Researcher: A tyrosine sits on a loop of our target, a STAS domain-containing protein, beside a largely greasy helical surface. We start from an 80-residue minibinder.

Target: MVKTSRKTQRLAIQDDMTIYNAPEQKTRLLTALSGCDELELDLSQISDMDTAGFQLLVLAKREAIRAGKALNVVEHSKAVTDLLDLYNMASYFGDPVVIPAREQENRRNKPAA

Starting binder: PSEEEMEKLERFAIGLQLEVADIFAKSPEAKELIEEFKEELKKMSREQVKEFYEMSVKIAFNLEKYLKLLKEFLKKVKNQ

Structure prediction before any mutation:
Amino acid sequence: MVKTSRKTQRLAIQDDMTIYNAPEQKTRLLTALSGCDELELDLSQISDMDTAGFQLLVLAKREAIRAGKALNVVEHSKAVTDLLDLYNMASYFGDPVVIPAREQENRRNKPAA
Amino acid sequence: PSEEEMEKLERFAIGLQLEVADIFAKSPEAKELIEEFKEELKKMSREQVKEFYEMSVKIAFNLEKYLKLLKEFLKKVKNQ
């Protein structure tokens, strides 16, 4: 049996992830996932993320699981961390979250950020 | 964005909400509700889409509250 090597790809998202670019970001995420066995997302450069952006991450993670692949967020920005914390879903993406107490007061999501 | 562009974006975003809800919904009743909402969404006016989107973004990750919103909004739209 010939065994192919697992392909790990790193994708750094350079733009925001919001309703305003969600269709383009969905295509970008799914295309990157289709080309690898493990996708490492670097979200450290994202300055703004809203509910639509977050839901894209959920869908991409589920598509990876469906396809027998891995998707992990390996770097976060504050904007991303704040949203993951607000929705109590940081562990869903494989990363621990350390949350300063005063950041919890900014937990509401703004729809048109 | 123009009103037309915003409507397309909001319809796309509601689609994402419904896909996520379907992932976590476990009962046939919840899945039926989600499918019914998808069909009714196609018929909604610009104002109805905007109204639903604005209400939904605040609760999109609480499945119980989201499903309740779907049901209540469907009743509202079908009574018009």

Modeller: That tyrosine is the target's Y20. Every structure and verdict here is computed, and no affinity is measured. Each mutant is compared with the template, the best design so far.

Researcher: In the binder's first helix, take M to L at position 6, L to F at 9 and E to V at 19. M6 touches target Y20, L9 touches target I19, Y20 and P23, and E19 meets target L59 and forms a salt bridge with K26. Estimate the effect on binding.

Modeller: It is likely much impaired, and no reliable pose emerges. Valine cannot form the salt bridge and phenylalanine may crowd the loop, but the swaps cannot be separated.

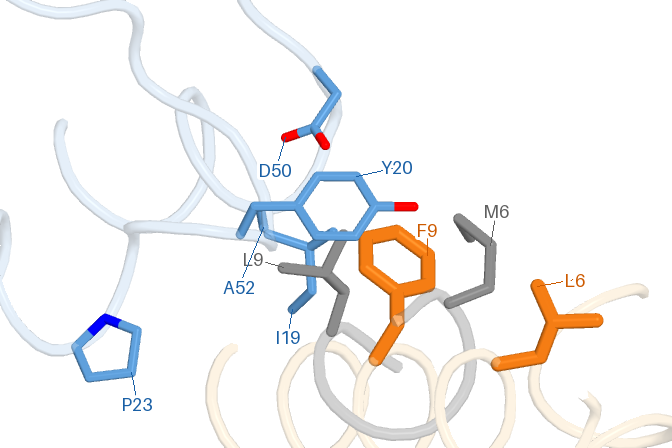
L to F at 9 and M to L at 6 near target I19, Y20 and P23, with old side chains gray, new ones orange and target residues blue. Dashes in these pictures mark polar contacts in a single prediction; a bond that most other predictions lack is treated as absent in the text.

Researcher: Suppose we introduce F to M at position 12, Y to V at 53 and F to A at 61. These aromatics contact, respectively, target A22, P23 and K26; I19; and F54 and Y87.

Modeller: Binding would probably weaken greatly. The binder has no convincing placement, plausibly because so much nonpolar surface disappears at once.

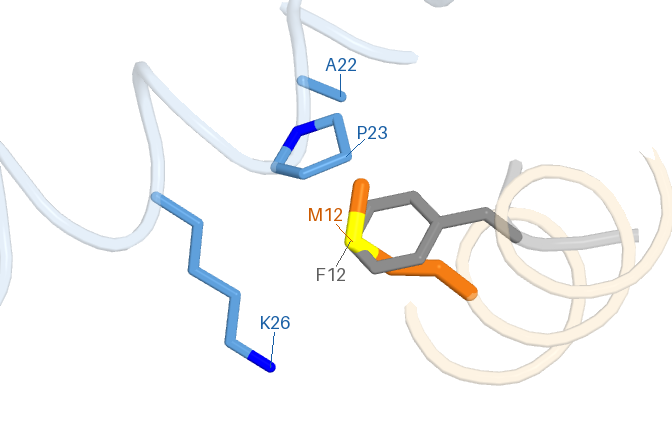
F to M at 12 beside target A22, P23 and K26.

Researcher: Determine whether binding rises after E to L at position 19, V to Q at 20 and A to N at 60. E19 pairs with target K26, V20 rests on target Q55, V58 and L59, and A60 grazes target T51 and Q55.

Modeller: No, it is predicted to fall sharply, leaving the pose uncertain. Losing the charge pair or putting an amide against greasy residues could be responsible.

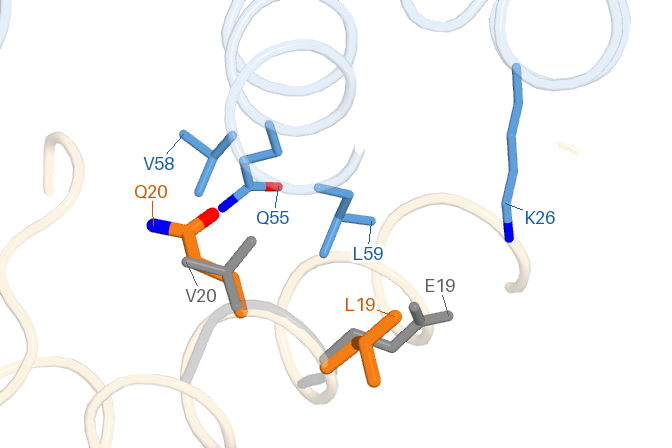
V to Q at 20 and E to L at 19, overlaid on the earlier pose by target K26, Q55, V58 and L59.

Researcher: Are A to G at position 13, M to K at 55 and V to T at 57 harmful or helpful? A13 touches target I19, M55 has no stable contact, and V57 brushes target T51 and Y87.

Modeller: Helpful, by prediction, and this becomes the template. G13 skims target I19 and Q55, T57 skims T51, and K55 stays free. Binder Q17 leaves target Q55. These contacts don't explain the gain.

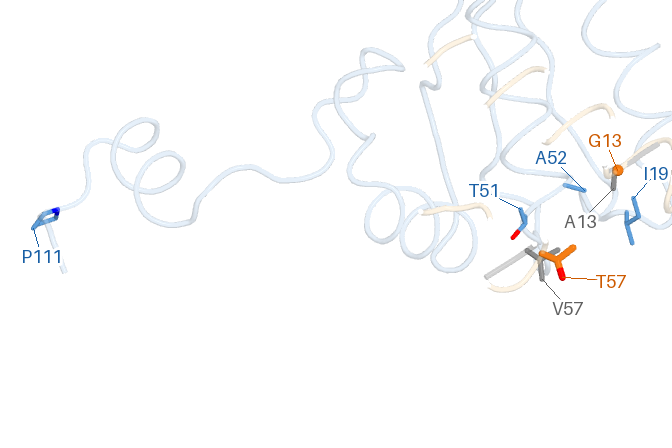
A to G at 13 and V to T at 57 near target I19, T51 and A52.

Researcher: Estimate the effect of L to A at position 9, L to Y at 16 and V to P at 20. L9 covers target I19, Y20 and P23, L16 meets A52 and L56, and V20 meets Q55, V58 and L59.

Modeller: Binding is likely impaired. The pose changes, and none of the new residues holds a contact. Proline may disrupt the first helix, while alanine offers little to pack with.

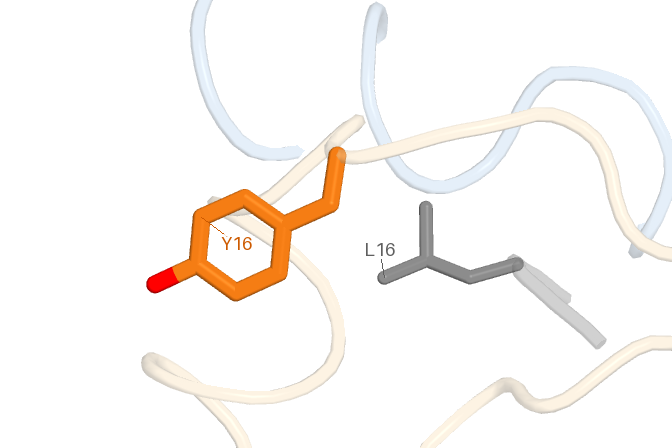
L to Y at 16, with the old binder overlaid on the new pose and no target residue in range.

Researcher: Suppose we make E to L at position 10, where the first helix has no lasting target contact.

Modeller: Binding would likely improve, so the template takes this swap. L10 lightly touches target I19. Leucine probably suits that greasy neighbor better than a charge does, and it also favors helices.

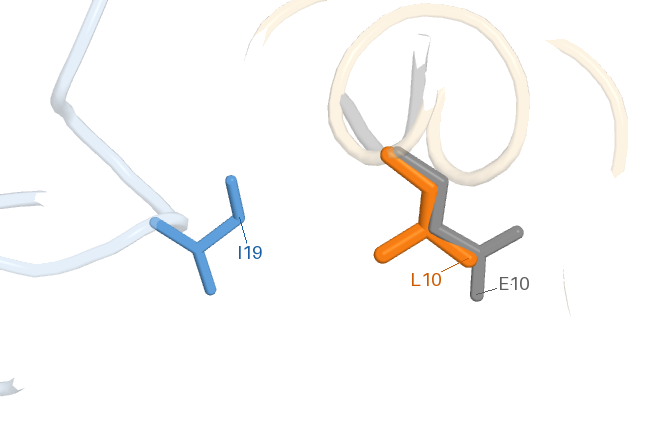
E to L at 10 beside target I19.

Researcher: Does binding rise with L to V at position 16, V to I at 20 and F to S at 61? L16 contacts target A52, L56 and L59, V20 contacts Q55, V58 and L59, and F61, in a binder loop, contacts L86 and Y87.

Modeller: No, the prediction drops steeply. V16 trades target A52 for Q55, I20 keeps the same partners, and S61 retains only Y87. Binder M6 gains target I19. The smaller side chains at 16 and 61 may pack too thinly.

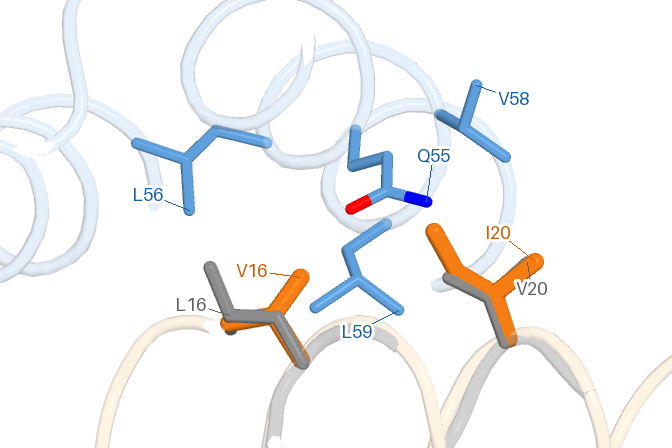
L to V at 16 and V to I at 20 by target Q55, L56, V58 and L59, with the old binder overlaid on the new pose.

Researcher: Are G to N at position 15, Q to D at 48 and I to Y at 59 harmful or helpful? None of the originals steadily touches the target.

Modeller: Neither; the prediction is roughly neutral, and the template stays. The replacements also lie off the interface. Binder F61 gains target F54, Q55 and V58, while binder V20 loses L59.

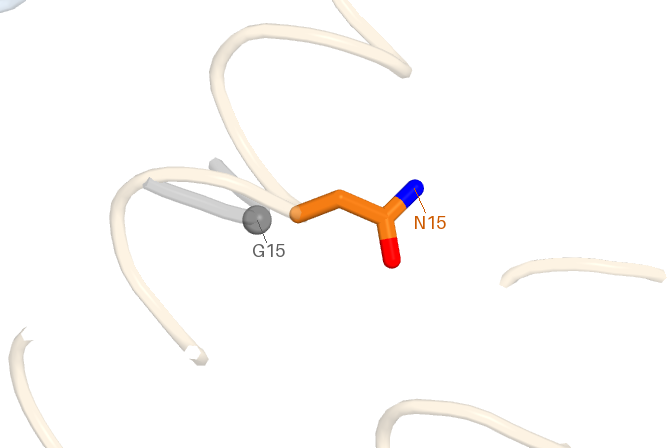
G to N at 15, with no target residue nearby.

Researcher: Estimate the effect of K to A at position 65, a fourth-helix residue clear of the target.

Modeller: It likely maintains binding and isn't adopted. Alanine makes no contact either, which probably explains the indifference.

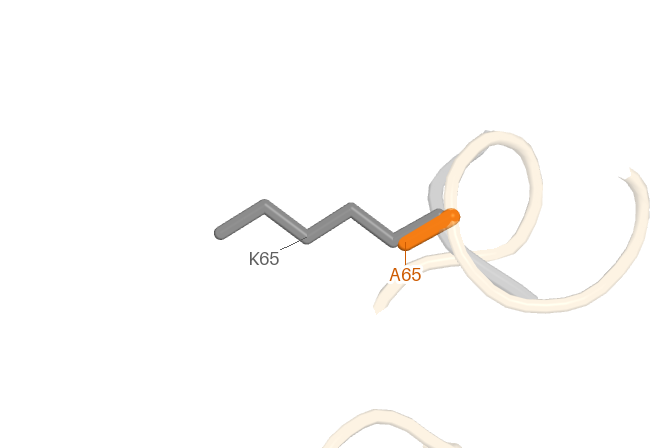
K to A at 65, with no target residue in range.

Researcher: Suppose D to E at position 22 accompanies Q to D at 48 and I to Y at 59, all without stable target contacts.

Modeller: Probably little change, and the template stands. All remain off the interface. Binder F61 again picks up target F54, Q55 and V58, while binder F24 loses V58.

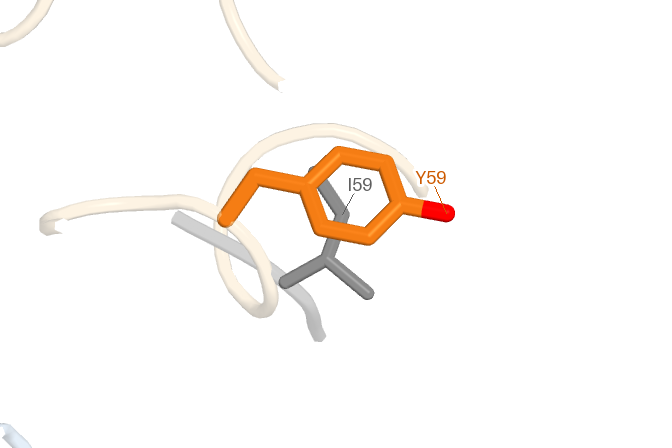
I to Y at 59, with no target residue close by.

Researcher: Determine whether binding rises after L to M at positions 9 and 10 and I to Y at 23. L9 touches target Y20 and P23, L10 grazes I19, and I23 lies against R62.

Modeller: No, predicted binding falls a long way. M9 trades target P23 for I19, and M10 loses contact. Y23 keeps target R62 and hydrogen-bonds to Y92, and binder E19 gains a salt bridge to R62. But binder P1 and M6 leave target Y20, and binder Y53 leaves I19. The new bonds apparently cannot repay the loosened grip on that loop.

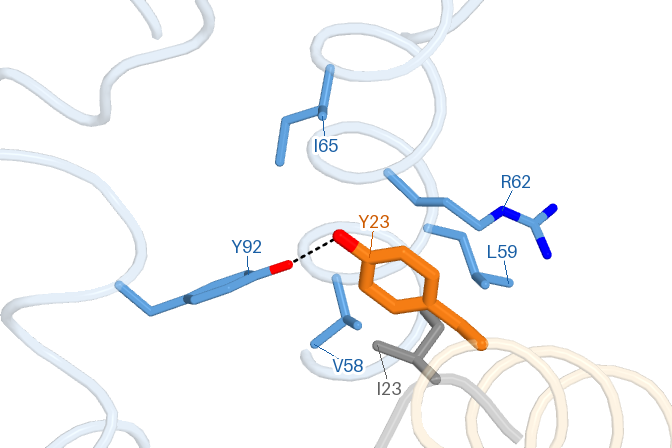
I to Y at 23 near target R62 and Y92.

Researcher: Are L to E at position 9, F to W at 24 and A to V at 60 harmful or helpful? L9 contacts target Y20 and P23, F24 contacts V58, and A60 skims T51 and Q55.

Modeller: Very harmful, as modelled. E9 meets target I19 and Y20, W24 adds M89, and V60 presses on Q55. Binder P1 and M6 lose target Y20, and binder F12 loses K26. A charge against the greasy loop is one plausible cause.

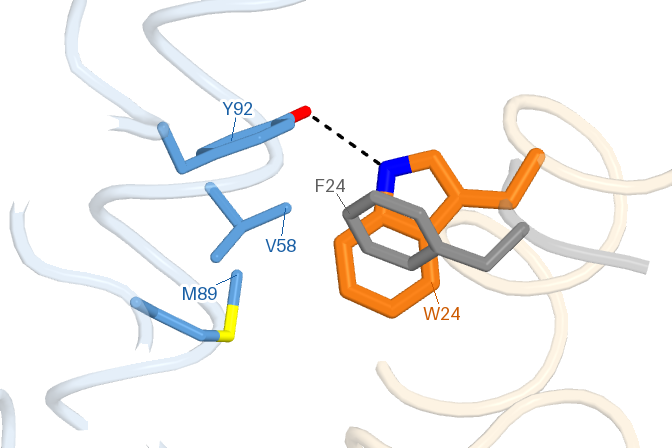
F to W at 24 near target V58, M89 and Y92.

Researcher: Estimate the effect of L to Q at positions 9 and 10 and L to F at 16. They touch, respectively, target Y20 and P23; I19, faintly; and A52, L56 and L59.

Modeller: Binding is likely much impaired, with no trustworthy pose. The glutamines may be too polar, or the ring too bulky.

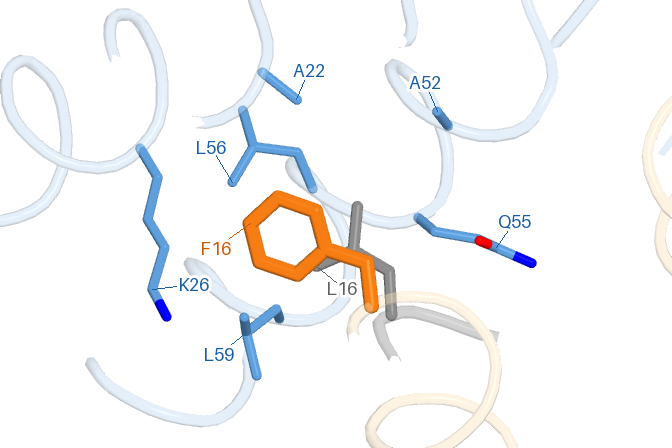
L to F at 16 among target A52, L56 and L59.

Researcher: Suppose we make Y to K at position 53, where the third helix leans on target I19.

Modeller: Binding would probably weaken greatly. K53 has no firm contact, the pose shifts, and binder P1 leaves target Y20. This lone swap suggests that I19 needs the ring's broad surface, which a flexible, charged chain cannot supply.

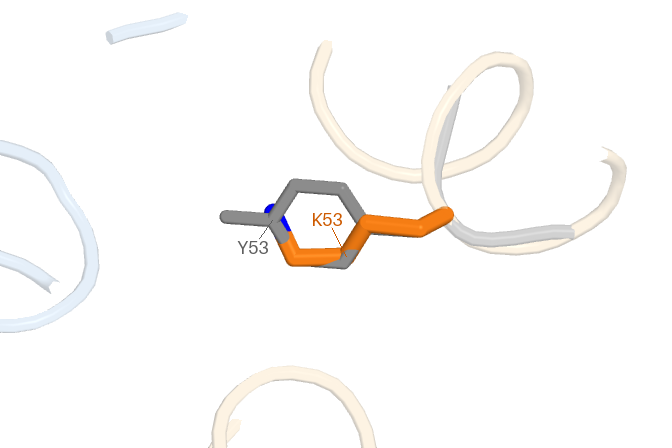
Y to K at 53, with the old binder overlaid on the new pose and no target residue in range.

Researcher: Does binding rise with S to G at position 56, I to Y at 59 and K to A at 65? None has a steady target contact.

Modeller: Yes, it is predicted to rise, giving a new template. The new residues stay off the target, but binder T57, A60 and F61 settle onto target T51, Y87 and F54 respectively, while binder V20 loses V58. The third helix and following loop may seat better, though no single swap can be credited.

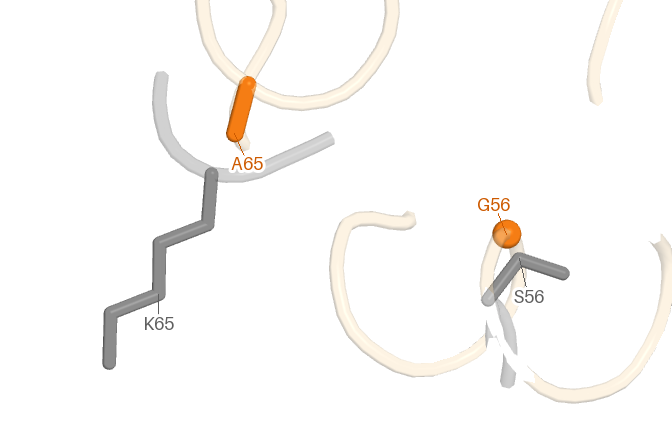
K to A at 65 and S to G at 56, with no target residue nearby.

Researcher: Is L to I at position 9 harmful or helpful? L9 rests on target Y20 and P23.

Modeller: Neither, by prediction, so leucine stays. I9 contacts target I19 instead, and binder P1 loses Y20. Similar size and greasiness probably suffice.

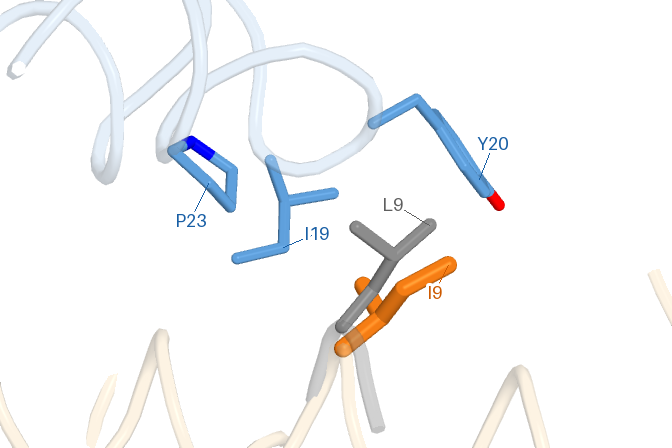
L to I at 9 by target I19, Y20 and P23.

Researcher: Estimate the effect of V to I at position 20, which contacts target Q55 and L59.

Modeller: It likely maintains binding, and valine stays. Isoleucine keeps the same partners. That points to the swaps at 16 or 61 in the earlier mutant containing I20, although its template differed.

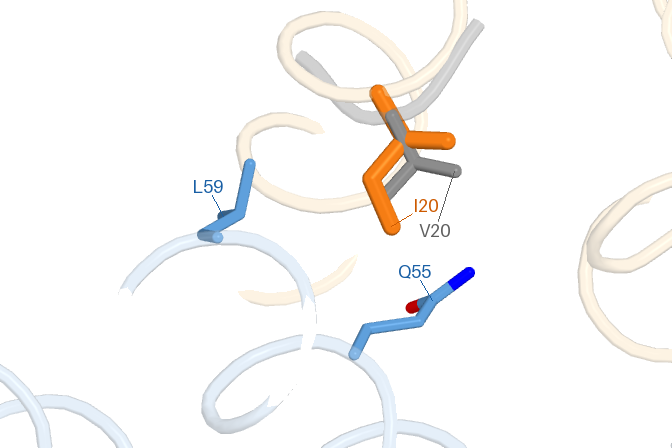
V to I at 20 beside target Q55 and L59.

Researcher: Which design is best overall?

Modeller: The template carrying L10, G13, K55, G56, T57, Y59 and A65. It has a confident modelled interface and is predicted to bind far better than the start.

Final binder: PSEEEMEKLLRFGIGLQLEVADIFAKSPEAKELIEEFKEELKKMSREQVKEFYEKGTKYAFNLEAYLKLLKEFLKKVKNQ

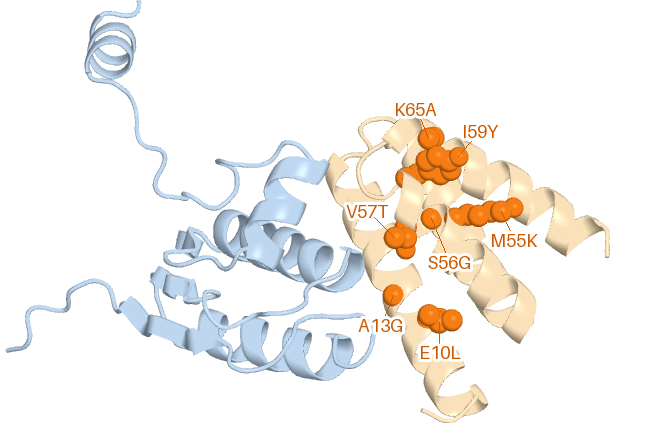
The final complex, with the target pale blue, the binder pale orange and the changed side chains as orange spheres.

Researcher: What does this target want from a binder?

Modeller: The predictions favor nonpolar cover for target I19, Y20 and P23: tyrosine at binder position 53, leucine or isoleucine at 9, and leucine at 10, with P1 and M6 against Y20. Along the binder's first helix, they favor F12 over target A22, P23 and K26, leucine at 16 against A52 and L56, glutamate at 19 paired with K26, and valine or isoleucine at 20 against Q55 and L59. Binder F61 covers the patch around target F54, V58, Y87 and M89.

They disfavor lysine at 53 most directly. Mutants with polar residues at 9 or 20, proline in the first helix, a resized 16, or no E19, F12 or F61 also fare poorly, but that evidence comes from combined swaps.